# Mutating a nanobody against a halobacterial output domain

The target is a halobacterial output domain-containing protein from Natrialbaceae, possibly just one domain of it. The binding site combines helical surface, adjoining loops and an exposed strand.

Target sequence: MHPALATALDRIAARKGCAPTALPPLYEAVDPEALAAVLESNPDVTVRFEYAGYRVVLGPGPDEVGVIDSRG

Starting nanobody: QVQLVESGGGLVQAGDSLRLSCAASGRIFSKSPAGWFRQALGKEREFVAVIDWRGKLEYYTDSVKGRFTISRDNAKNTVYLQMNSLKPEDTAVYYCARTKGPTRRVGVGPSEFDYWGQGTQVTVSS

Computed backbone of the complex, before any changes:
Amino acid sequence: MHPALATALDRIAARKGCAPTALPPLYEAVDPEALAAVLESNPDVTVRFEYAGYRVVLGPGPDEVGVIDSRG
Amino acid sequence: QVQLVESGGGLVQAGDSLRLSCAASGRIFSKSPAGWFRQALGKEREFVAVIDWRGKLEYYTDSVKGRFTISRDNAKNTVYLQMNSLKPEDTAVYYCARTKGPTRRVGVGPSEFDYWGQGTQVTVSS
Repeated sequence: MHPALATALDRIAARKGCAPTALPPLYEAVDPEALAAVLESNPDVTVRFEYAGYRVVLGPGPDEVGVIDSRG
Repeated sequence: QVQLVESGGGLVQAGDSLRLSCAASGRIFSKSPAGWFRQALGKEREFVAVIDWRGKLEYYTDSVKGRFTISRDNAKNTVYLQMNSLKPEDTAVYYCARTKGPTRRVGVGPSEFDYWGQGTQVTVSS
């Protein structure tokens, strides 16, 4: 799993008060392998998707992670 | 045959917003990624935004992050680019791009796309 994606999942789980394994199936929102490939191949890319009631923003780079309540 | 027609370009001032539309006609798969690219004078065509077939996964070049939003309406075979807080650096011809067939694998390079529109000019004055 790409480091930025793993960080986002950990933050969402922490905000929900559960283990990361209790989160909804990630594949319903994104293909993790395809997402990792784009992030690894494109140093200037930002990825945005909705997951588990949050807006997730990844990149550029492995240290840029945003998790925002999707209602605001 | 497939045609992509961009609209919504124009001349605006820095800080303004524009919304580009790209209507597809012909035999195009709604379950395919779509993208916006731009080419400024003297520069290579660059990726701006790409959206997956469901409209749930969006990729952006860093320079437009937080200002531009790609979206799609599959019922109308139309893809949009909402451009807020425009800067002179956003001045370019904007091209819509679509793929030939259905794919879940989403890339952001121009070689990932098969169909292209003729482009719409966006000019942002300071």

Numbering is sequential along each chain, not an antibody scheme. Nothing here is measured in a lab: the structures and the effects of mutations are all computed predictions.

Initially, the nanobody's E58, Y60 and D62 make backbone hydrogen bonds to target R48, T46 and D44, while its L57 and Y59 supply hydrophobic contacts. Each step is compared with the baseline, the best design so far.

## Step 1: K56→R + G109→D

With K56→R in CDR2 and G109→D in CDR3, the modelled interface improves, giving a new baseline. Arginine, like lysine, only grazes target R48, F49 and E50, and position 109 has no steady contact either way. The nanobody's Y59 gains packing against target L35, but the contacts don't reveal which mutation helps.

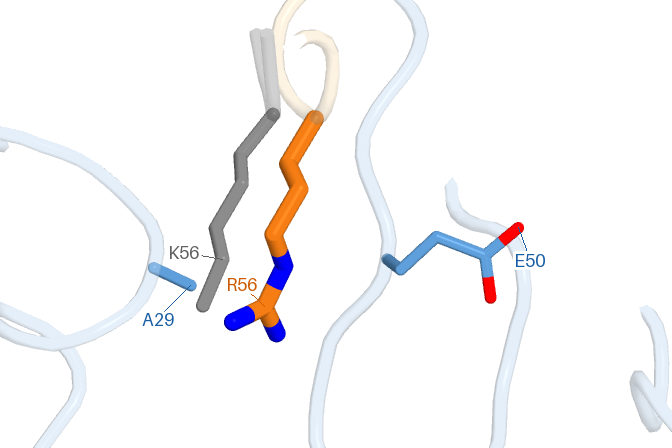
K56→R near target A29 and E50, with the old side chain gray, the new one orange and target residues blue. The close-ups each come from a single predicted structure, whose polar contacts are dashed; some don't hold up in repeat predictions, and the text doesn't count them.

## Step 2: Y59→L + R104→V

Y59→L in CDR2 plus R104→V in CDR3 is disfavored by the calculation and dropped. Tyrosine covers target L35, V38, V45 and V47, whereas leucine reaches only V38 and V47. Valine loses arginine's faint contact with target D31, and the nanobody's R54 loses its hydrogen bonds to the target backbone. Either mutation could be responsible.

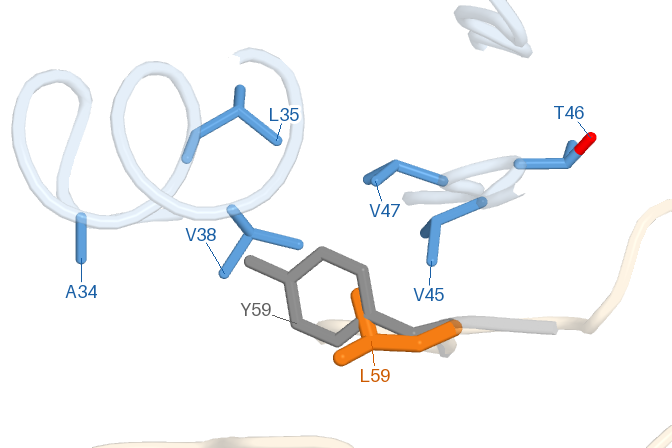
Y59→L beside target L35, V38, V45 and V47.

## Step 3: R54→Y + R56→G + G107→Q

R54→Y + R56→G + G107→Q sends computed binding sharply down, so the baseline stays. The variant cannot be placed reliably, leaving its contacts unknown. In the baseline, R54 hydrogen-bonds to the backbone of target E28 and A29, and G107 skims target V38. Removing two CDR2 arginines near an acidic surface plausibly hurts.

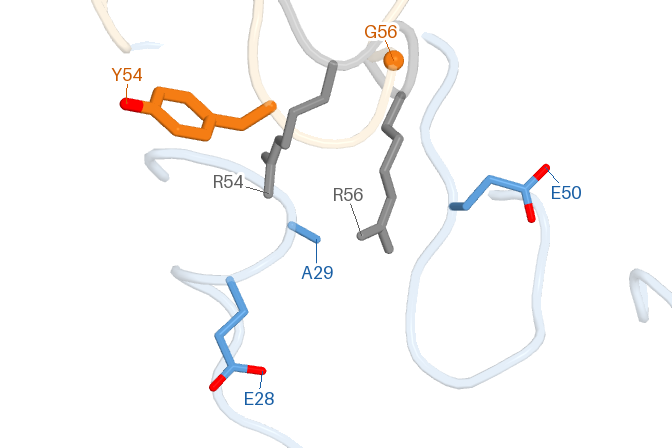
R54→Y + R56→G laid onto the baseline pose, near target E28, A29 and E50.

## Step 4: R54→Y + R56→S + Y59→F

The CDR2 combination R54→Y + R56→S + Y59→F is predicted to be deleterious and is discarded. Y54 gives up arginine's hydrogen bonds, and S56 makes only glancing contacts. F59 keeps target V38, V45 and V47 but loses L35. The nanobody's L57 picks up target V30 and L35, apparently too little compensation, while CDR3 loses packing on the target helix.

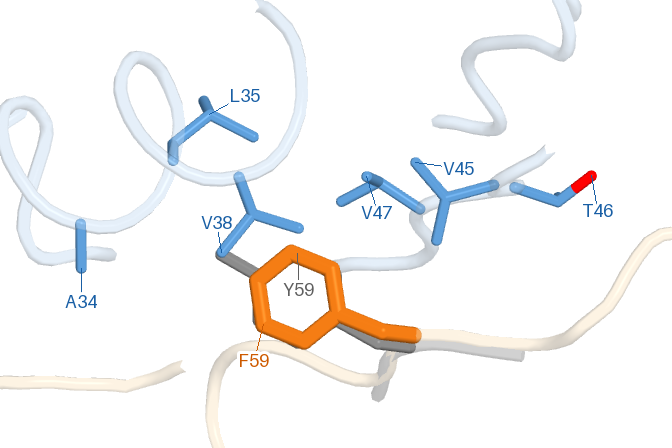
Y59→F beside target L35, V38, V45 and V47.

## Step 5: R104→F + R105→K

After R104→F + R105→K in CDR3, the modelled interface deteriorates, and neither is kept. Lysine rests on target A34 just as arginine does, while phenylalanine loses the light contact with target D31. Losing a positive charge near that aspartate is a possible cause, though the contacts change very little.

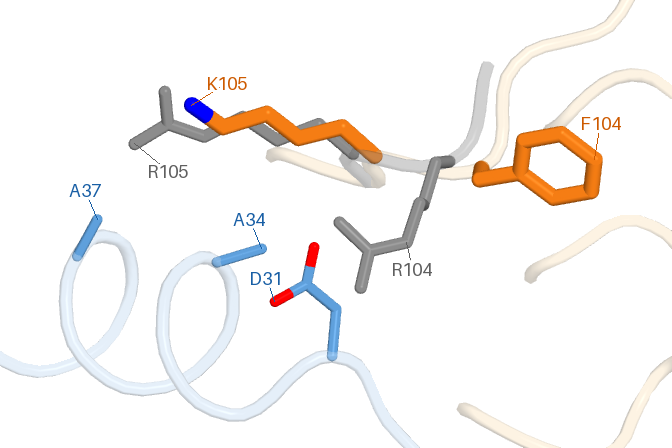
R104→F + R105→K near target D31, A34 and A37.

## Step 6: K31→R + Y59→V + E112→N

K31→R + Y59→V + E112→N is favored by the calculation and becomes the baseline. Positions 31 (CDR1) and 112 (CDR3) make no steady contact before or after. V59 still covers target V38, V45 and V47, while the neighboring L57 takes over target L35 and adds A34. R56 now hydrogen-bonds to the target E28 backbone as R54 lets go, and framework F47 leaves target V45.

Compact, strand-friendly valine may let CDR2 settle differently. The other two mutations could also contribute, for instance by changing the nanobody's charge.

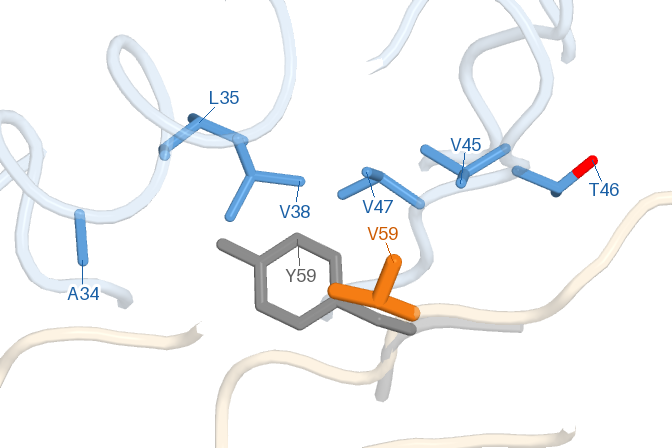
Y59→V beside target A34, L35, V38, V45 and V47.

## Step 7: R56→H + V59→L

Computed binding goes down with R56→H + V59→L, so both are left behind. Histidine bonds to the backbone of target A29 instead of E28. Leucine touches the same target valines as V59, but the nanobody's L57 loses target A34 and L35, and its V106 loses target V38. The longer side chain at 59 may disturb its neighbors' fit.

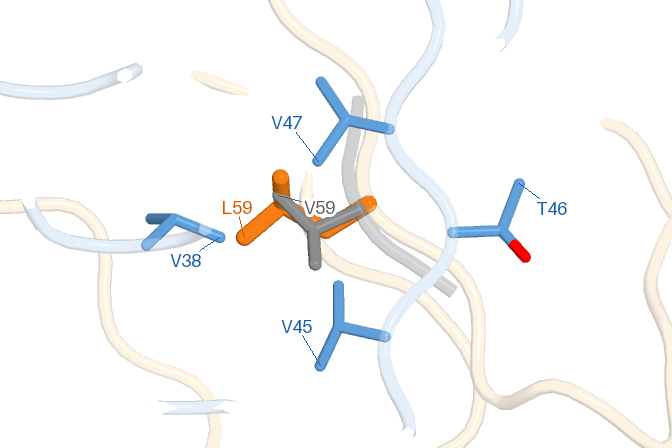
V59→L beside target V38, V45 and V47.

## Step 8: V59→Y + T99→E + V108→I

The calculation disfavors V59→Y + T99→E + V108→I, and the baseline holds. In CDR3, position 99 stays out of contact, while I108 turns a faint touch on target N42 into packing on V38, N42 and V45. Tyrosine covers the same target valines as V59, yet L57 shifts from target A34 and L35 to F49, and R56 loses its hydrogen bond. Added packing does not guarantee a better prediction.

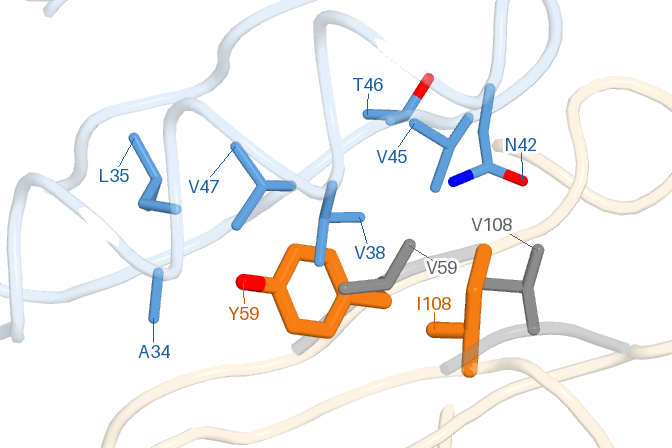
V59→Y + V108→I near target V38, N42, V45 and V47.

## Step 9: V59→Y + R104→T + P110→I

V59→Y + R104→T + P110→I lowers computed binding and is not retained. Tyrosine reaches target L35, while L57 again leaves the helix and R56 again loses its bond, suggesting that the ring drives this rearrangement. Threonine also forfeits the salt bridge that R104 makes with target D31 in this baseline. Position 110 has no steady contact either way.

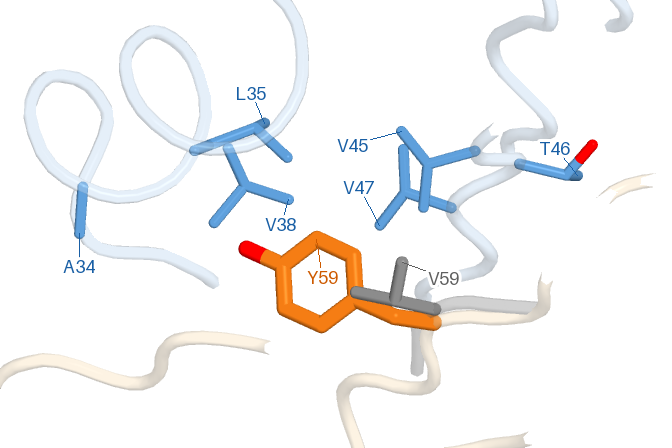
V59→Y beside target L35, V38, V45 and V47.

## Step 10: E58→D + V59→A + V108→I

Under E58→D + V59→A + V108→I, the modelled interface deteriorates badly, and the set is dropped. Aspartate preserves glutamate's backbone bond, packing and salt bridge with target R48, and I108 packs against target S41 and N42. Alanine, however, reaches only target V47, probably leaving the hydrophobic patch underfilled.

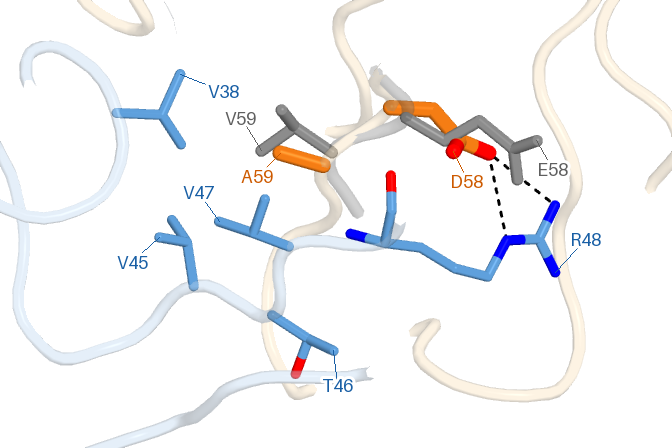
E58→D + V59→A near target V38, V45, V47 and R48.

## Step 11: R56→K + L57→Q

R56→K + L57→Q is predicted to be strongly deleterious, so the baseline stands. Lysine loses the bond to target E28, although R54 regains it. Glutamine trades target A34 and L35 for V30, and its polar amide likely suits this greasy surface poorly. The nanobody's V59 and V106 also lose target V38, and its R104 salt bridge breaks.

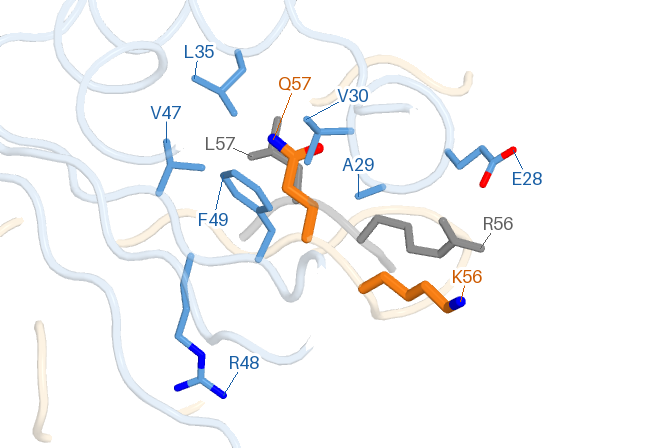
R56→K + L57→Q near target E28, V30, L35 and F49.

## Step 12: L57→E + V59→I

Computed binding falls steeply with L57→E + V59→I, and both are discarded. No dependable pose emerges. A carboxylate where leucine meets target A34 and L35 would be costly to bury, though isoleucine's extra bulk may also matter.

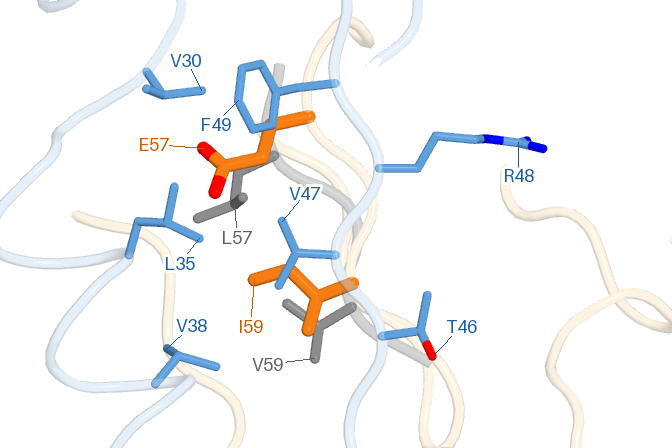
L57→E + V59→I near target V30, L35, V38 and V47.

## Step 13: L57→R + E58→H + V59→I

L57→R + E58→H + V59→I is heavily disfavored by the calculation and set aside. The pose is again too uncertain to read. Position 57 may dislike either charge, but this variant also removes the acid that pairs with target R48 and repeats I59.

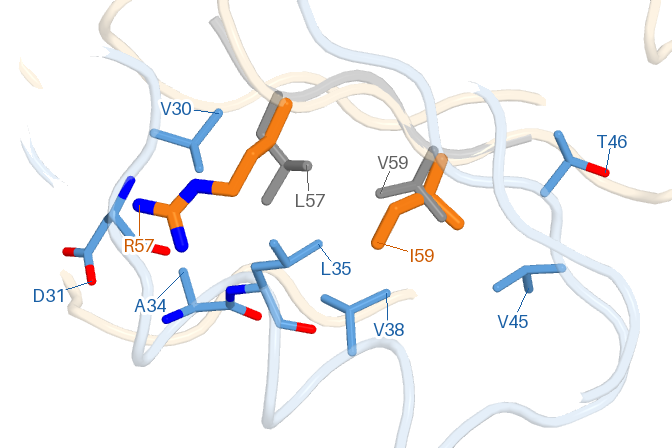
L57→R + V59→I laid onto the baseline pose, near target V30, A34, L35 and V38.

## Step 14: R56→K + E58→D

R56→K + E58→D produces a large drop in computed binding and is not kept. Both preserve charge, and D58 retains the contacts with target R48, but K56 loses the hydrogen bond to target E28. That loss hardly explains so large an effect. Arginine's shape and glutamate's reach may matter beyond their charges.

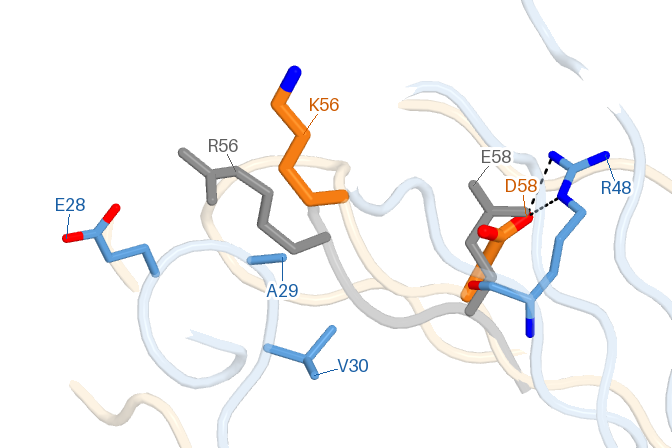
R56→K + E58→D near target E28, A29 and R48.

## Step 15: R56→L + L57→Y + V59→L

With R56→L + L57→Y + V59→L, the modelled interface deteriorates severely, leaving the baseline in place. There is no trustworthy pose to inspect. Leucine's side chain cannot reproduce arginine's hydrogen bond to target E28, and both hydrophobic anchors grow at once, so several causes are plausible.

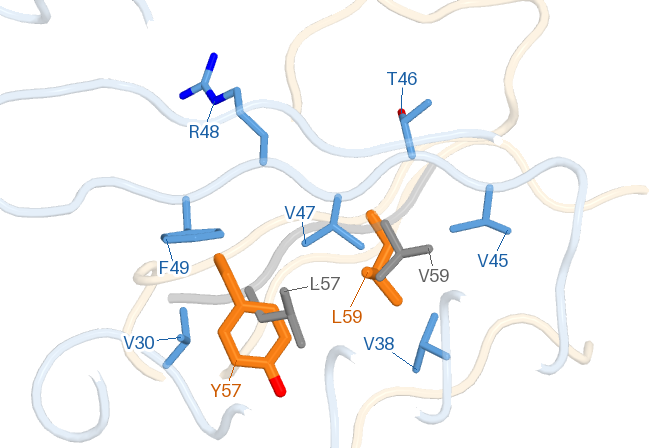
L57→Y + V59→L near target V30, V38, V47 and F49.

## Step 16: L57→W + E58→Q + V108→I

L57→W + E58→Q + V108→I is predicted to be roughly neutral and is not adopted. Tryptophan keeps target A34 and L35 and adds V30, D31, V47 and F49, so a large ring can fit here. Glutamine retains the backbone bond to target R48 but replaces the salt bridge with a hydrogen bond. I108 packs on target V38 and N42, and R105 takes over from R104 in pairing with target D31. Gains and losses may cancel.

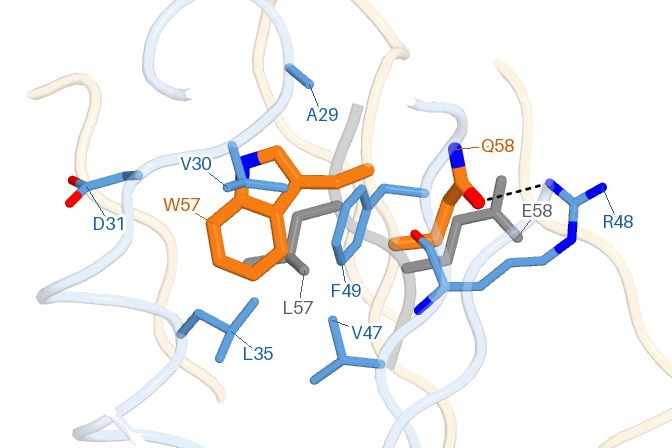
L57→W + E58→Q near target V30, L35, R48 and F49.

## Step 17: S32→T + G101→Y + G107→T

For S32→T in CDR1 with G101→Y + G107→T in CDR3, computed binding goes up, and all are carried forward. None contacts the target steadily, before or after. Elsewhere, the nanobody's F47 regains target V45 and its R105 packs on target A34. Replacing glycines might stiffen CDR3, but the contacts do not establish the cause.

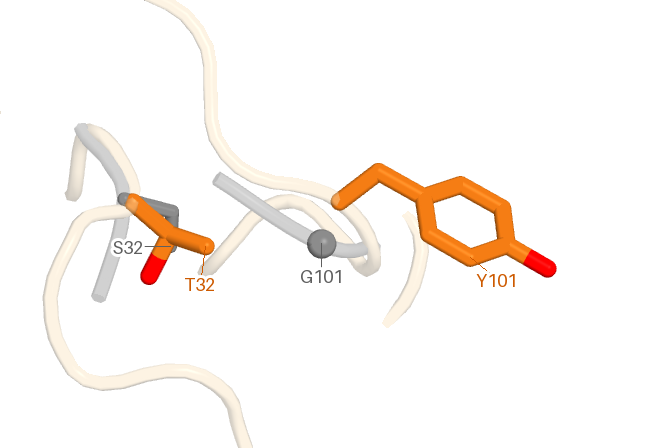
S32→T + G101→Y, with no target residue close enough to be drawn.

## The resulting design

The best design combines steps 1, 6 and 17. Its interface is modelled with confidence, and its predicted binding is far better than the starting nanobody's.

Final sequence: QVQLVESGGGLVQAGDSLRLSCAASGRIFSRTPAGWFRQALGKEREFVAVIDWRGRLEVYTDSVKGRFTISRDNAKNTVYLQMNSLKPEDTAVYYCARTKYPTRRVTVDPSNFDYWGQGTQVTVSS

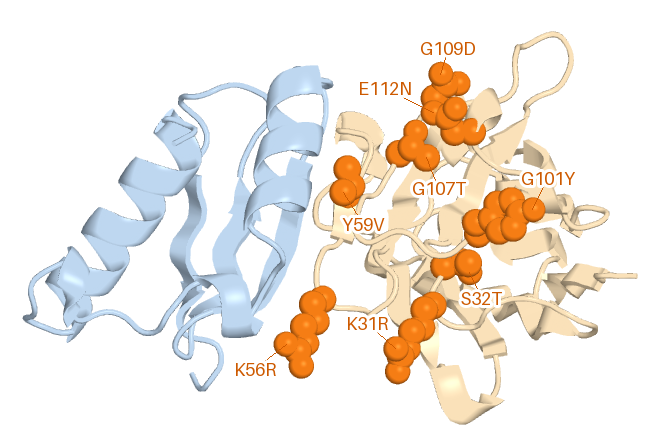
The whole final complex, with the target pale blue, the nanobody pale orange and side chains that differ from the start as orange spheres.

## What this target wants

The predictions favor a nanobody that pairs backbones with the target strand, through E58 to target R48 and Y60 to target T46, and covers the adjacent hydrophobic patch. Position 57 suits a hydrophobic side chain against target V30, A34 and L35: leucine, or possibly tryptophan. Position 59 suits compact valine against target V38, V45 and V47. Framework F47 and CDR3's R105 and V106 extend that packing.

Around this core, the calculation prefers arginine at 56 for the target E28 backbone, glutamate at 58 for target R48, and arginine at 104 for target D31. Glutamine may be tolerated at 58.

It disfavors designs with glutamine or a charge at 57, aspartate at 58, anything larger or smaller than valine at 59, or replacements for R56 or R104. Every step changes several residues together, so these preferences are inferred from patterns rather than isolated effects.